Mutations in a nanobody against a Singulisphaera protein

The nanobody covers a surface made of a short acidic helix, a hydrophobic patch on the neighbouring strands, and loops rich in arginine. This surface belongs to the target, a carboxypeptidase regulatory-like domain-containing protein from Singulisphaera. All structures and outcomes here are model predictions, not experimental measurements.

Target sequence: MRRYPAFAGALLLPLFTCSCGNGAPRDAAVYPVSGQVVVDGKPAQGVVVRFHLLNQYRDPDVPPPSARTDSSGRFQLKTEAGEPGAPAGQYVATFLWPAAVGGRDRLANAFAEPEESGFVALVEDKAVELPPFVLRMNRKR

Starting nanobody: EVQLVESGGGLVQTGDSLRLSCAASGSISEFFRTAWFRQAPGKQRELVARVFLDGVITYADFAKVRFTISRDTAKQTVYLQMSSLRPEDTAVYYCAVLYQGEYYWGQGTQVTVSS

Here is the predicted structure of the unmutated complex.
């Protein structure tokens, strides 16, 4: 059943891009990733969110996809290169909430490191709206 | 909500082995980080061993040789195999889990090692 690929004209373009060493994508495909950060029951603005690949966060190949939360505590990830989203994979999410005055993390670094944050997120081969990330400023250890 | 239940404690002799188990209940897909802690009478709680989601394991110095932490993800269960037990291993042993940004603790299981 071959009715789906109907465009012979597209084949001519690949020959033109045969210079062309880009037959495979340089970047993995990225998929839109959005979510919300809630601290002590309230949406938190200005939180820096980073998604570290679970199997690489100890020695990463590239800077993690990141975002900063808006006035509703919502974020949309971007890759280091500025692409909207993240490659499919399993991630550890980290959070930094700089104080406007001193620049200190308002979360006291409780969620700043991949080994300590405790949040895992799955990005599949499609756009995703993640469940809210619920943080407590005085998380008991 | 996550609840943790430790089991496998008891009274044993110096040199014996025990296997502690920690079973999770509730709707939980995977733990981010799992650990065993212990607290002897009159002492502060101390780490015994920890396993991360990616399989990396850390042990306290006293545990490196005699204890093994392991995980059965299919059963949502974490184990502590203790061998060559000594009277100083007498303590309440606690399972702890980091999941979705929160720490969860079991009620503890008593291990008593007699001379």
């Amino acid at each position: 059943m071959r009715r789906y690929p109907a465009f012979a004209g597209a084949l001519l373009l690949p020959l033109f891009t045969c210079s062309c060493g880009n037959g495979a994508p340089r970047d993995a495909a990225v998929y839109p990733v959005s979510g919300q950060v809630v601290v002590d029951g309230k949406p938190a603005q200005g939180v820096v969110v980073r998604f570290h690949l679970l199997n690489q966060y100890r020695d990463p190949d590239v800077p993690p996809p990141s975002a900063r939360t808006d006035s509703s505590g919502r974020f949309q990830l971007k890759t280091e290169a500025g692409e909207p989203g993240a490659p499919a994979g399993q991630y550890v999410a980290t959070f930094l909430w700089p104080a406007a005055v001193g620049g200190r993390d308002r979360l006291a670094n409780a969620f700043a490191e991949p080994e300590e944050s405790g949040f895992v997120a799955l990005v599949e081969d499609k756009a995703v709206e993640l469940p809210p990330f619920v943080l407590r400023m005085n998380r008991k250890r | 909500e996550v609840q943790l239940v430790e089991s496998g404690g008891g009274l044993v002799q110096t040199g014996d082995s025990l296997r502690l188990s920690c079973a999770a209940s509730g709707s939980i897909s995977e733990f981010f980080r799992t650990a065993w802690f212990r607290q002897a009478p009159g002492k502060q709680r101390e780490l015994v061993a920890r396993v991360f989601l990616d399989g990396v394991i850390t042990y306290a110095d006293f545990a490196k040789v005699r204890f093994t932490i392991s995980r059965d993800t299919a059963k949502q269960t974490v184990y502590l195999q203790m061998s060559s037990l000594r009277p100083e291993d007498t303590a309440v042993y606690y399972c702890a889990v980091l999941y979705q940004g929160e720490y969860y603790w079991g009620q503890g299981t008593q291990v008593t090692v007699s001379s």

Residues are numbered sequentially along each chain, not by an antibody scheme. At the start, the binder's CDR1 lies against the target helix (Pro114 to Ser117) and the patch at Val92 and Val120. CDR2 reaches target Leu54 and Arg58, while CDR3 runs past target Gly118 to the basic tail, Arg136 to Arg141. Each candidate is made from the working design, the best so far, and compared with it.

The first candidate, G101R in CDR3, comes out far behind in the prediction. Binder Gly101 uses its backbone to hydrogen bond with target Arg139 and the backbone of Gly118, whereas the arginine variant has no reliable placement. A long, positive side chain probably fits poorly so close to the target's backbone and basic tail.

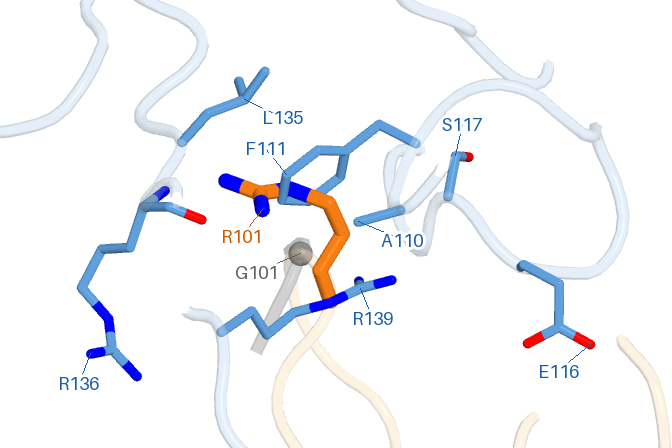
G101R is overlaid on the earlier pose, with the old side chain in gray, the new one in orange, and target residues including Phe111, Arg136 and Arg139 in blue. Each close-up shows one of several predicted models, with close polar atoms joined by dashes; the description keeps to bonds found in a majority of the models.

F32L, in CDR1, falls behind the working design. Leucine meets the same target residues as the phenylalanine: Val92, Glu115, Gly118 and Val120. The contacts alone do not explain the difference, though the broader aromatic ring may fill the site better.

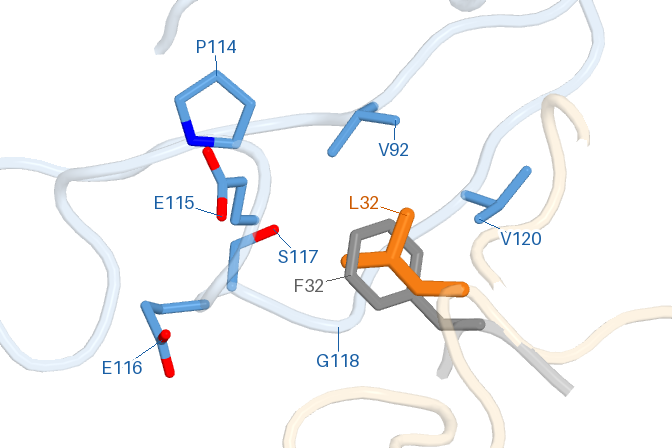
F32L is shown with target Val92, Glu115, Gly118 and Val120.

With L53S in CDR2, the candidate lands far behind. Binder Leu53 rests against target Leu54 and Val120, while serine only grazes Leu54. The small polar side chain likely leaves this hydrophobic surface poorly covered.

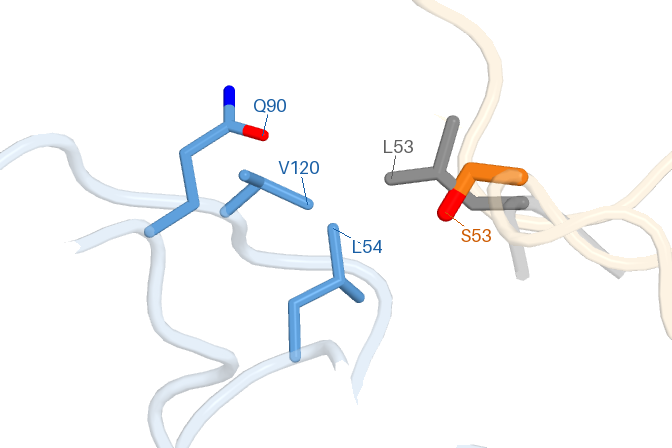
L53S appears with target Leu54, Gln90 and Val120.

The prediction puts F32E far behind. The binder's ring covers target Val92 and Val120 beside Glu115, and with glutamate in its place the model cannot settle on a binding geometry. A negative charge is plausibly unwelcome between hydrophobic side chains and an acidic helix.

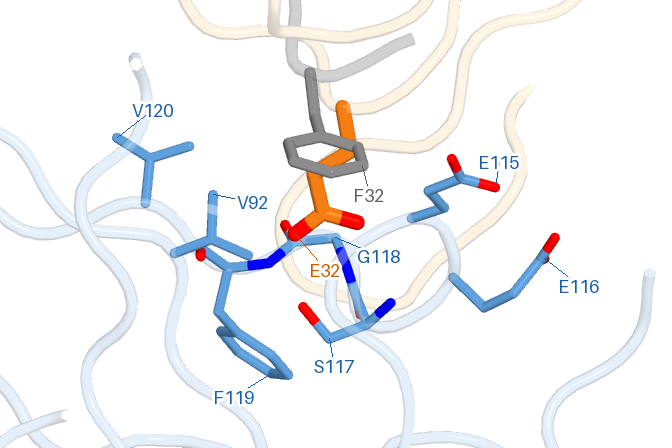
F32E is laid onto the earlier pose, near target Val92, Glu115 and Val120.

G101S comes out far behind as well. The backbone hydrogen bonds from binder Gly101 to target Gly118 and Arg139 give way to an uncertain pose. Since serine is small and neutral, arginine's bulk and charge cannot be the whole story. The position may lack room for any side chain, or need a backbone shape that glycine adopts most easily.

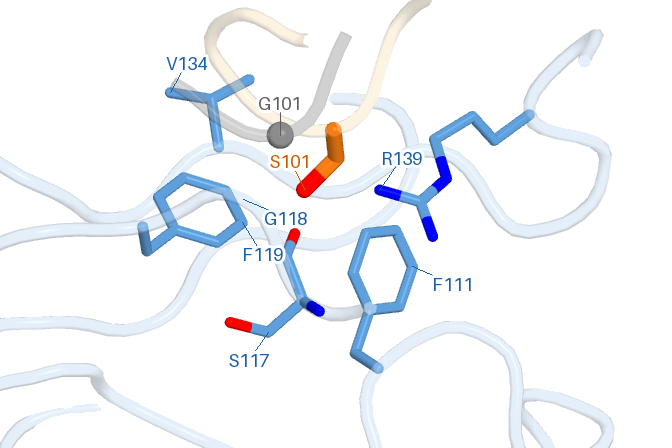
G101S is superimposed on the earlier pose, with target Phe111, Gly118 and Arg139.

T58E, in CDR2, comes out ahead in the prediction. Binder Thr58 has no lasting contact with the target, and the new glutamate sits near target Glu115. Like charges would ordinarily repel, so the contacts do not explain the gain. T58E is carried forward in the working design.

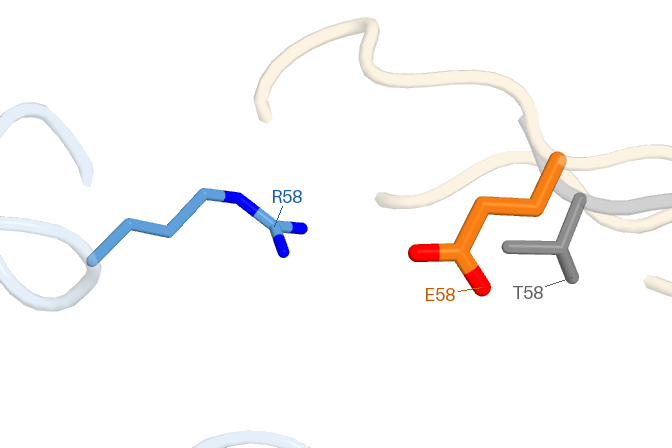
The binder's T58E is shown with the target's Arg58.

Q100E, in CDR3, trails the new working design by a wide margin. Binder Gln100 makes a backbone hydrogen bond with target Gly118, lies against Phe119 and hydrogen bonds to the backbone of Val120. Glutamate keeps only the Gly118 bond. The pose also shifts, and binder Asp54 and Val56 lose target Arg58. An amide can donate a hydrogen bond where a carboxylate cannot, which may be what matters along this strand.

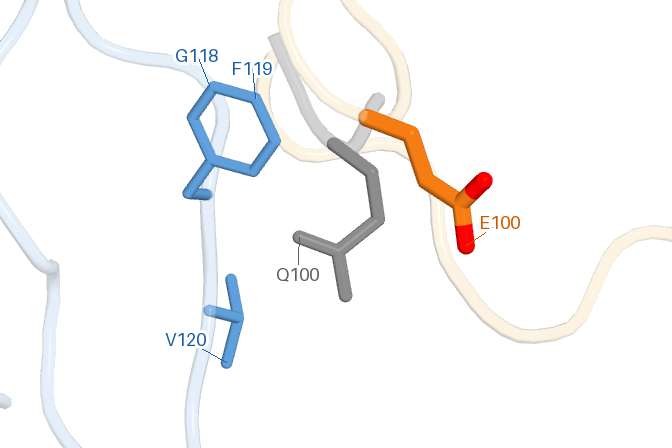
Q100E is drawn beside target Gly118, Phe119 and Val120.

F32I finishes far behind. In the working design, binder Phe32 now reaches target Tyr57 and Pro114 as well as its earlier partners, while isoleucine holds no consistent contact. Hydrophobicity alone seems insufficient, and a side chain branched near the backbone may be a poor stand-in for a flat ring.

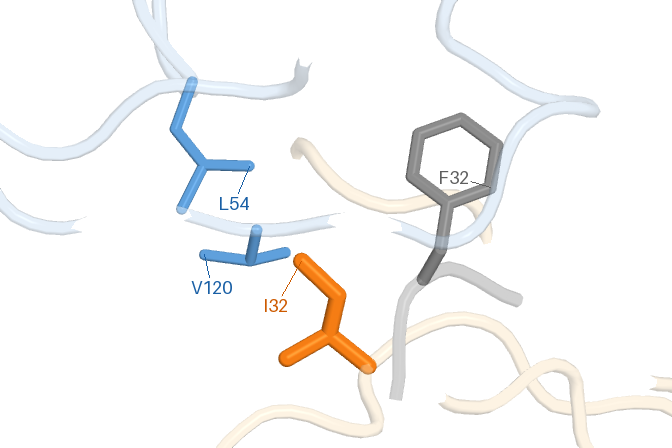
F32I is shown near target Leu54 and Val120, with the old binder laid onto the new pose.

G101S returns, this time with T58E present, and again comes out far behind. Glycine still bonds to target Gly118 and Arg139, and the serine variant still cannot be placed with confidence.

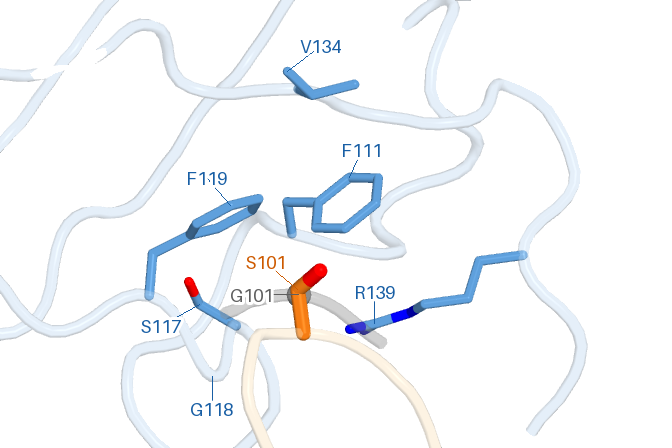
G101S appears among target Phe111, Gly118, Phe119 and Arg139.

The CDR2 pair R50P+D54T drops far behind in the prediction. Binder Arg50 only brushes target Glu116, and proline has no stable contact. Binder Asp54 leans on target Leu54 and forms a salt bridge with Arg58, whereas threonine just skims Leu54. Binder Val56 loses target Arg58 too. The lost bridge could be responsible, as could a proline distorting the binder's strand, but the mutations are not tested separately.

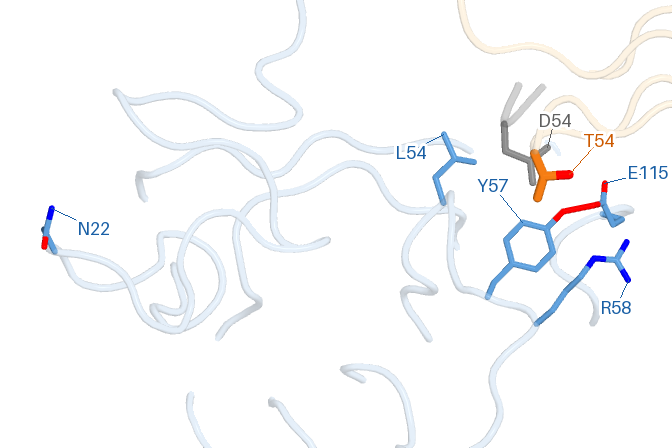
D54T is shown with target Leu54, Tyr57 and Arg58.

F32V+L98S also ends up far behind. Binder Phe32 covers the hydrophobic patch and Leu98 sits against target Glu116 and Gly118, but with both shortened no dependable pose emerges. Lost nonpolar surface is a likely cause, with each mutation's share unknown.

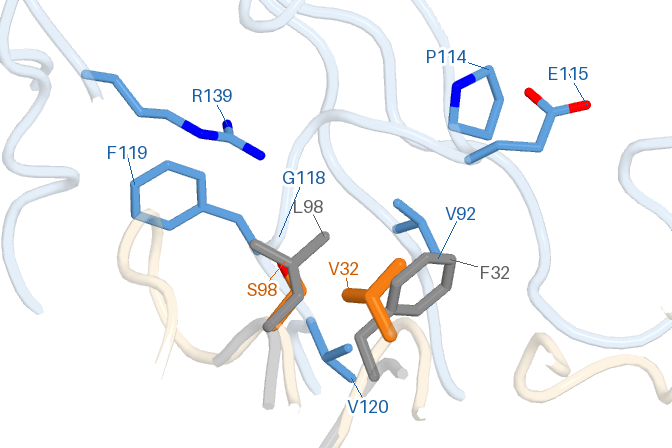
F32V+L98S is drawn with target Val92, Glu115, Gly118 and Val120.

For D54E+G101H, the result is far behind the working design. The pose becomes too uncertain to tell whether glutamate could keep the salt bridge to target Arg58, or histidine the backbone bonds to Gly118 and Arg139. The earlier replacements of binder Gly101 suggest that histidine could be enough to cause this, leaving the effect of D54E open.

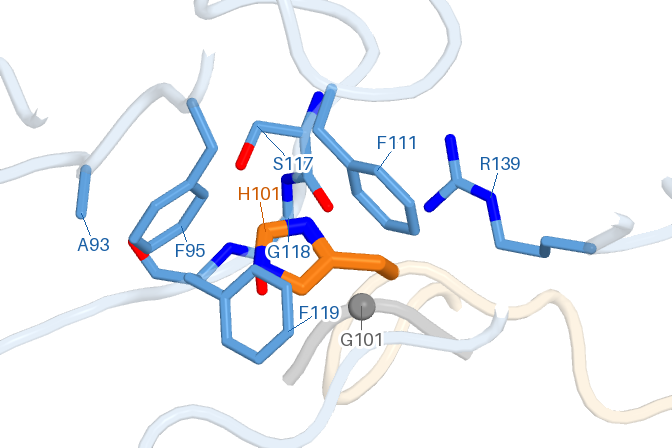
G101H is overlaid on the earlier pose, near target Phe95, Phe111, Gly118 and Arg139.

F52Q+Q100F comes out far behind. Binder Phe52 lies against target Glu115 and Gln100 follows the target from Gly118 to Val120, while the variant has no trustworthy placement. Exchanging aromatic and amide side chains may cost packing at one site and hydrogen bonding at the other.

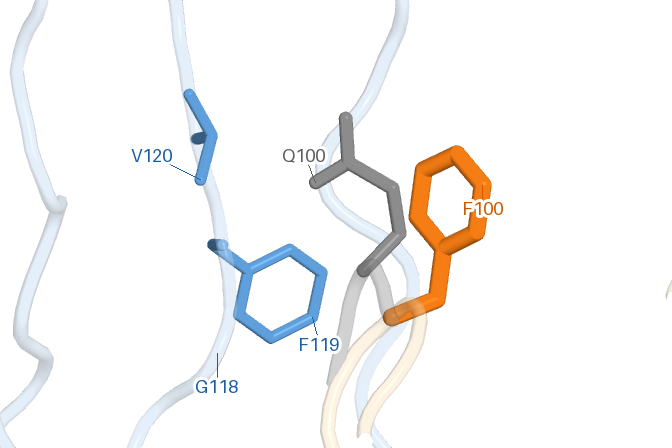
Q100F is laid onto the earlier pose, beside target Gly118, Phe119 and Val120.

The single mutation F52L leaves the candidate far behind in the prediction. Leucine still contacts target Glu115, but its neighbours rearrange. Binder Leu53 leaves target Val120 for Pro114 and Glu115, and binder Asp54 and Val56 lose target Arg58. The ring may therefore help hold CDR2 in position.

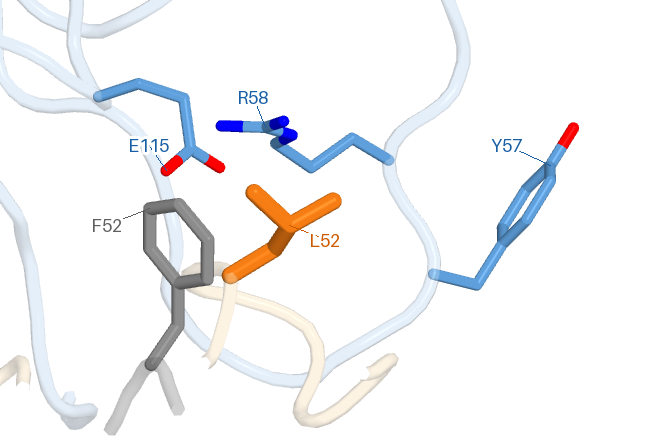
F52L is shown with target Tyr57, Arg58 and Glu115.

E30T+R33M, both in CDR1, moves ahead in the prediction. Binder position 30 has no persistent target contact before or after. Binder Arg33 makes a salt bridge with target Glu116 and a hydrogen bond to the backbone of Glu115, and methionine keeps neither. Meanwhile, binder Arg50 gains a salt bridge with target Glu115. That bridge may compensate, but neither mutation can be credited alone. Both join T58E in the working design.

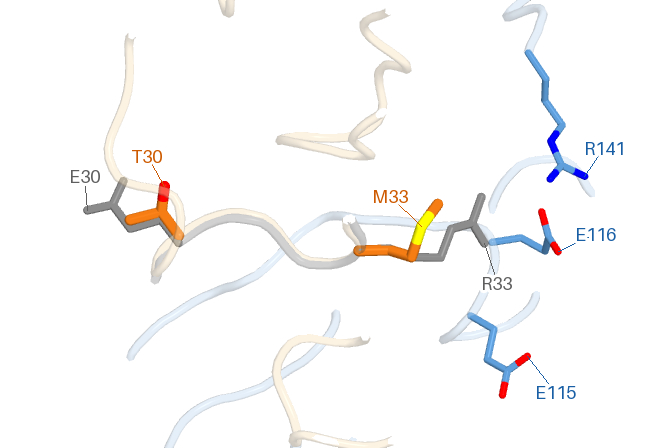
E30T+R33M appears with target Glu115, Glu116 and Arg141.

Against this design, F32I+F52W falls far behind. Binder Ile32 keeps target Val92, Gly118 and Val120 but loses Tyr57, Pro114 and Glu115. Binder Phe52 now touches target Arg58 and Glu115, and tryptophan retains only the latter. The salt bridge from binder Arg50 goes, as does a hydrogen bond from binder Tyr103 to target Glu116. Binder Glu58 is no longer near the like charge of target Glu115, but the poorer coverage of the helix seems to outweigh any relief.

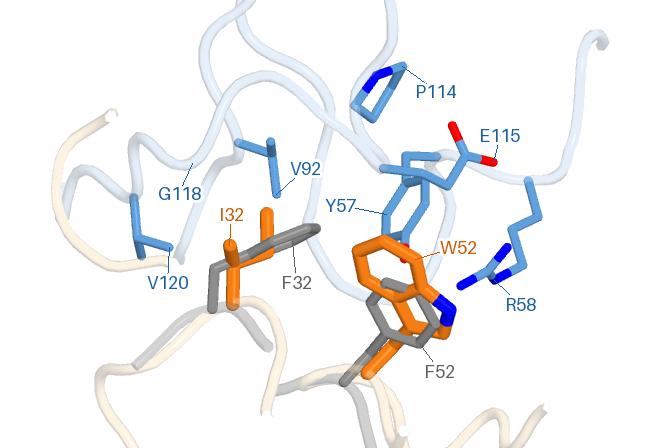
F32I+F52W is drawn with target Tyr57, Arg58, Val92, Glu115 and Val120.

The prediction places F52N+D54Y far behind. Binder Asn52 hydrogen bonds to the backbone of target Glu115 in place of the ring's packing. Binder Tyr54 gives up the salt bridge to target Arg58 and lies across Leu54, Val92, Pro114 and Glu115. The nanobody shifts, and its Phe32 trades target Tyr57, Pro114 and Val120 for Glu116 and Ser117. The tyrosine may be competing for the site that Phe32 occupied.

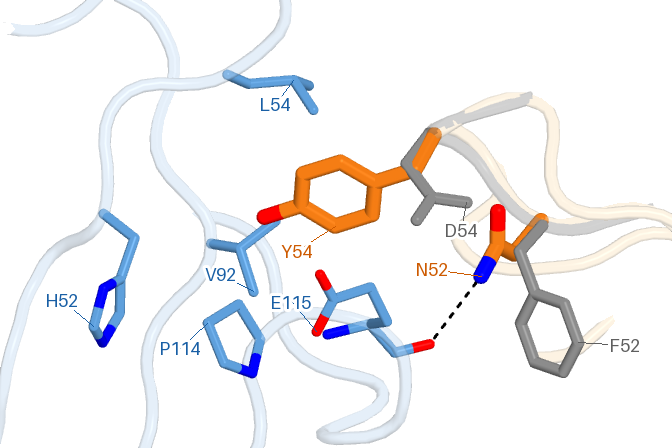
F52N+D54Y is shown near target Leu54, Val92, Pro114 and Glu115, with the old binder laid onto the new pose.

The best design overall carries E30T+R33M+T58E. It comes out far ahead of the starting nanobody in the prediction, and its interface is modelled with confidence.

Final nanobody: EVQLVESGGGLVQTGDSLRLSCAASGSISTFFMTAWFRQAPGKQRELVARVFLDGVIEYADFAKVRFTISRDTAKQTVYLQMSSLRPEDTAVYYCAVLYQGEYYWGQGTQVTVSS

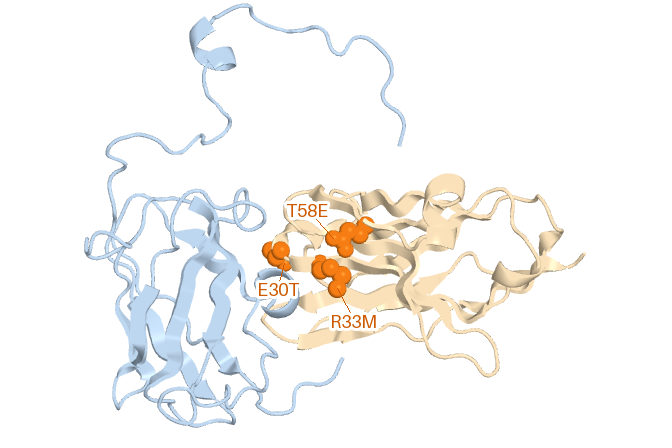
The whole final complex has the target in pale blue and the binder in pale orange, with the side chains of E30T+R33M+T58E as orange spheres.

Against this target, the predictions favor phenylalanine at binder position 32, spanning the helix and the Val92 and Val120 patch, and leucine at 53, covering target Leu54 and Val120. They also favor phenylalanine at binder position 52, against target Glu115 and Arg58. Binder Asp54 supplies a salt bridge to that arginine, though it is never varied alone. In CDR3, the preference is for glutamine at 100 and glycine at 101, close to target Gly118 and Arg139. Binder Leu98 adds packing against the helix, and the untested Glu102, Tyr103 and Trp105 meet the basic tail.

The room for change lies at binder position 58, where glutamate is favored for unclear reasons, and at 30 and 33, where threonine and methionine are favored together and binder Arg50 pairs with the acidic helix. The predictions argue against adding a side chain at 101, replacing the ring at 32 or 52 with an aliphatic group, putting an acid at 32 or 100, or making 53 small and polar. They also disfavor candidates in which CDR2 loses its hold on target Arg58, even when new contacts appear elsewhere.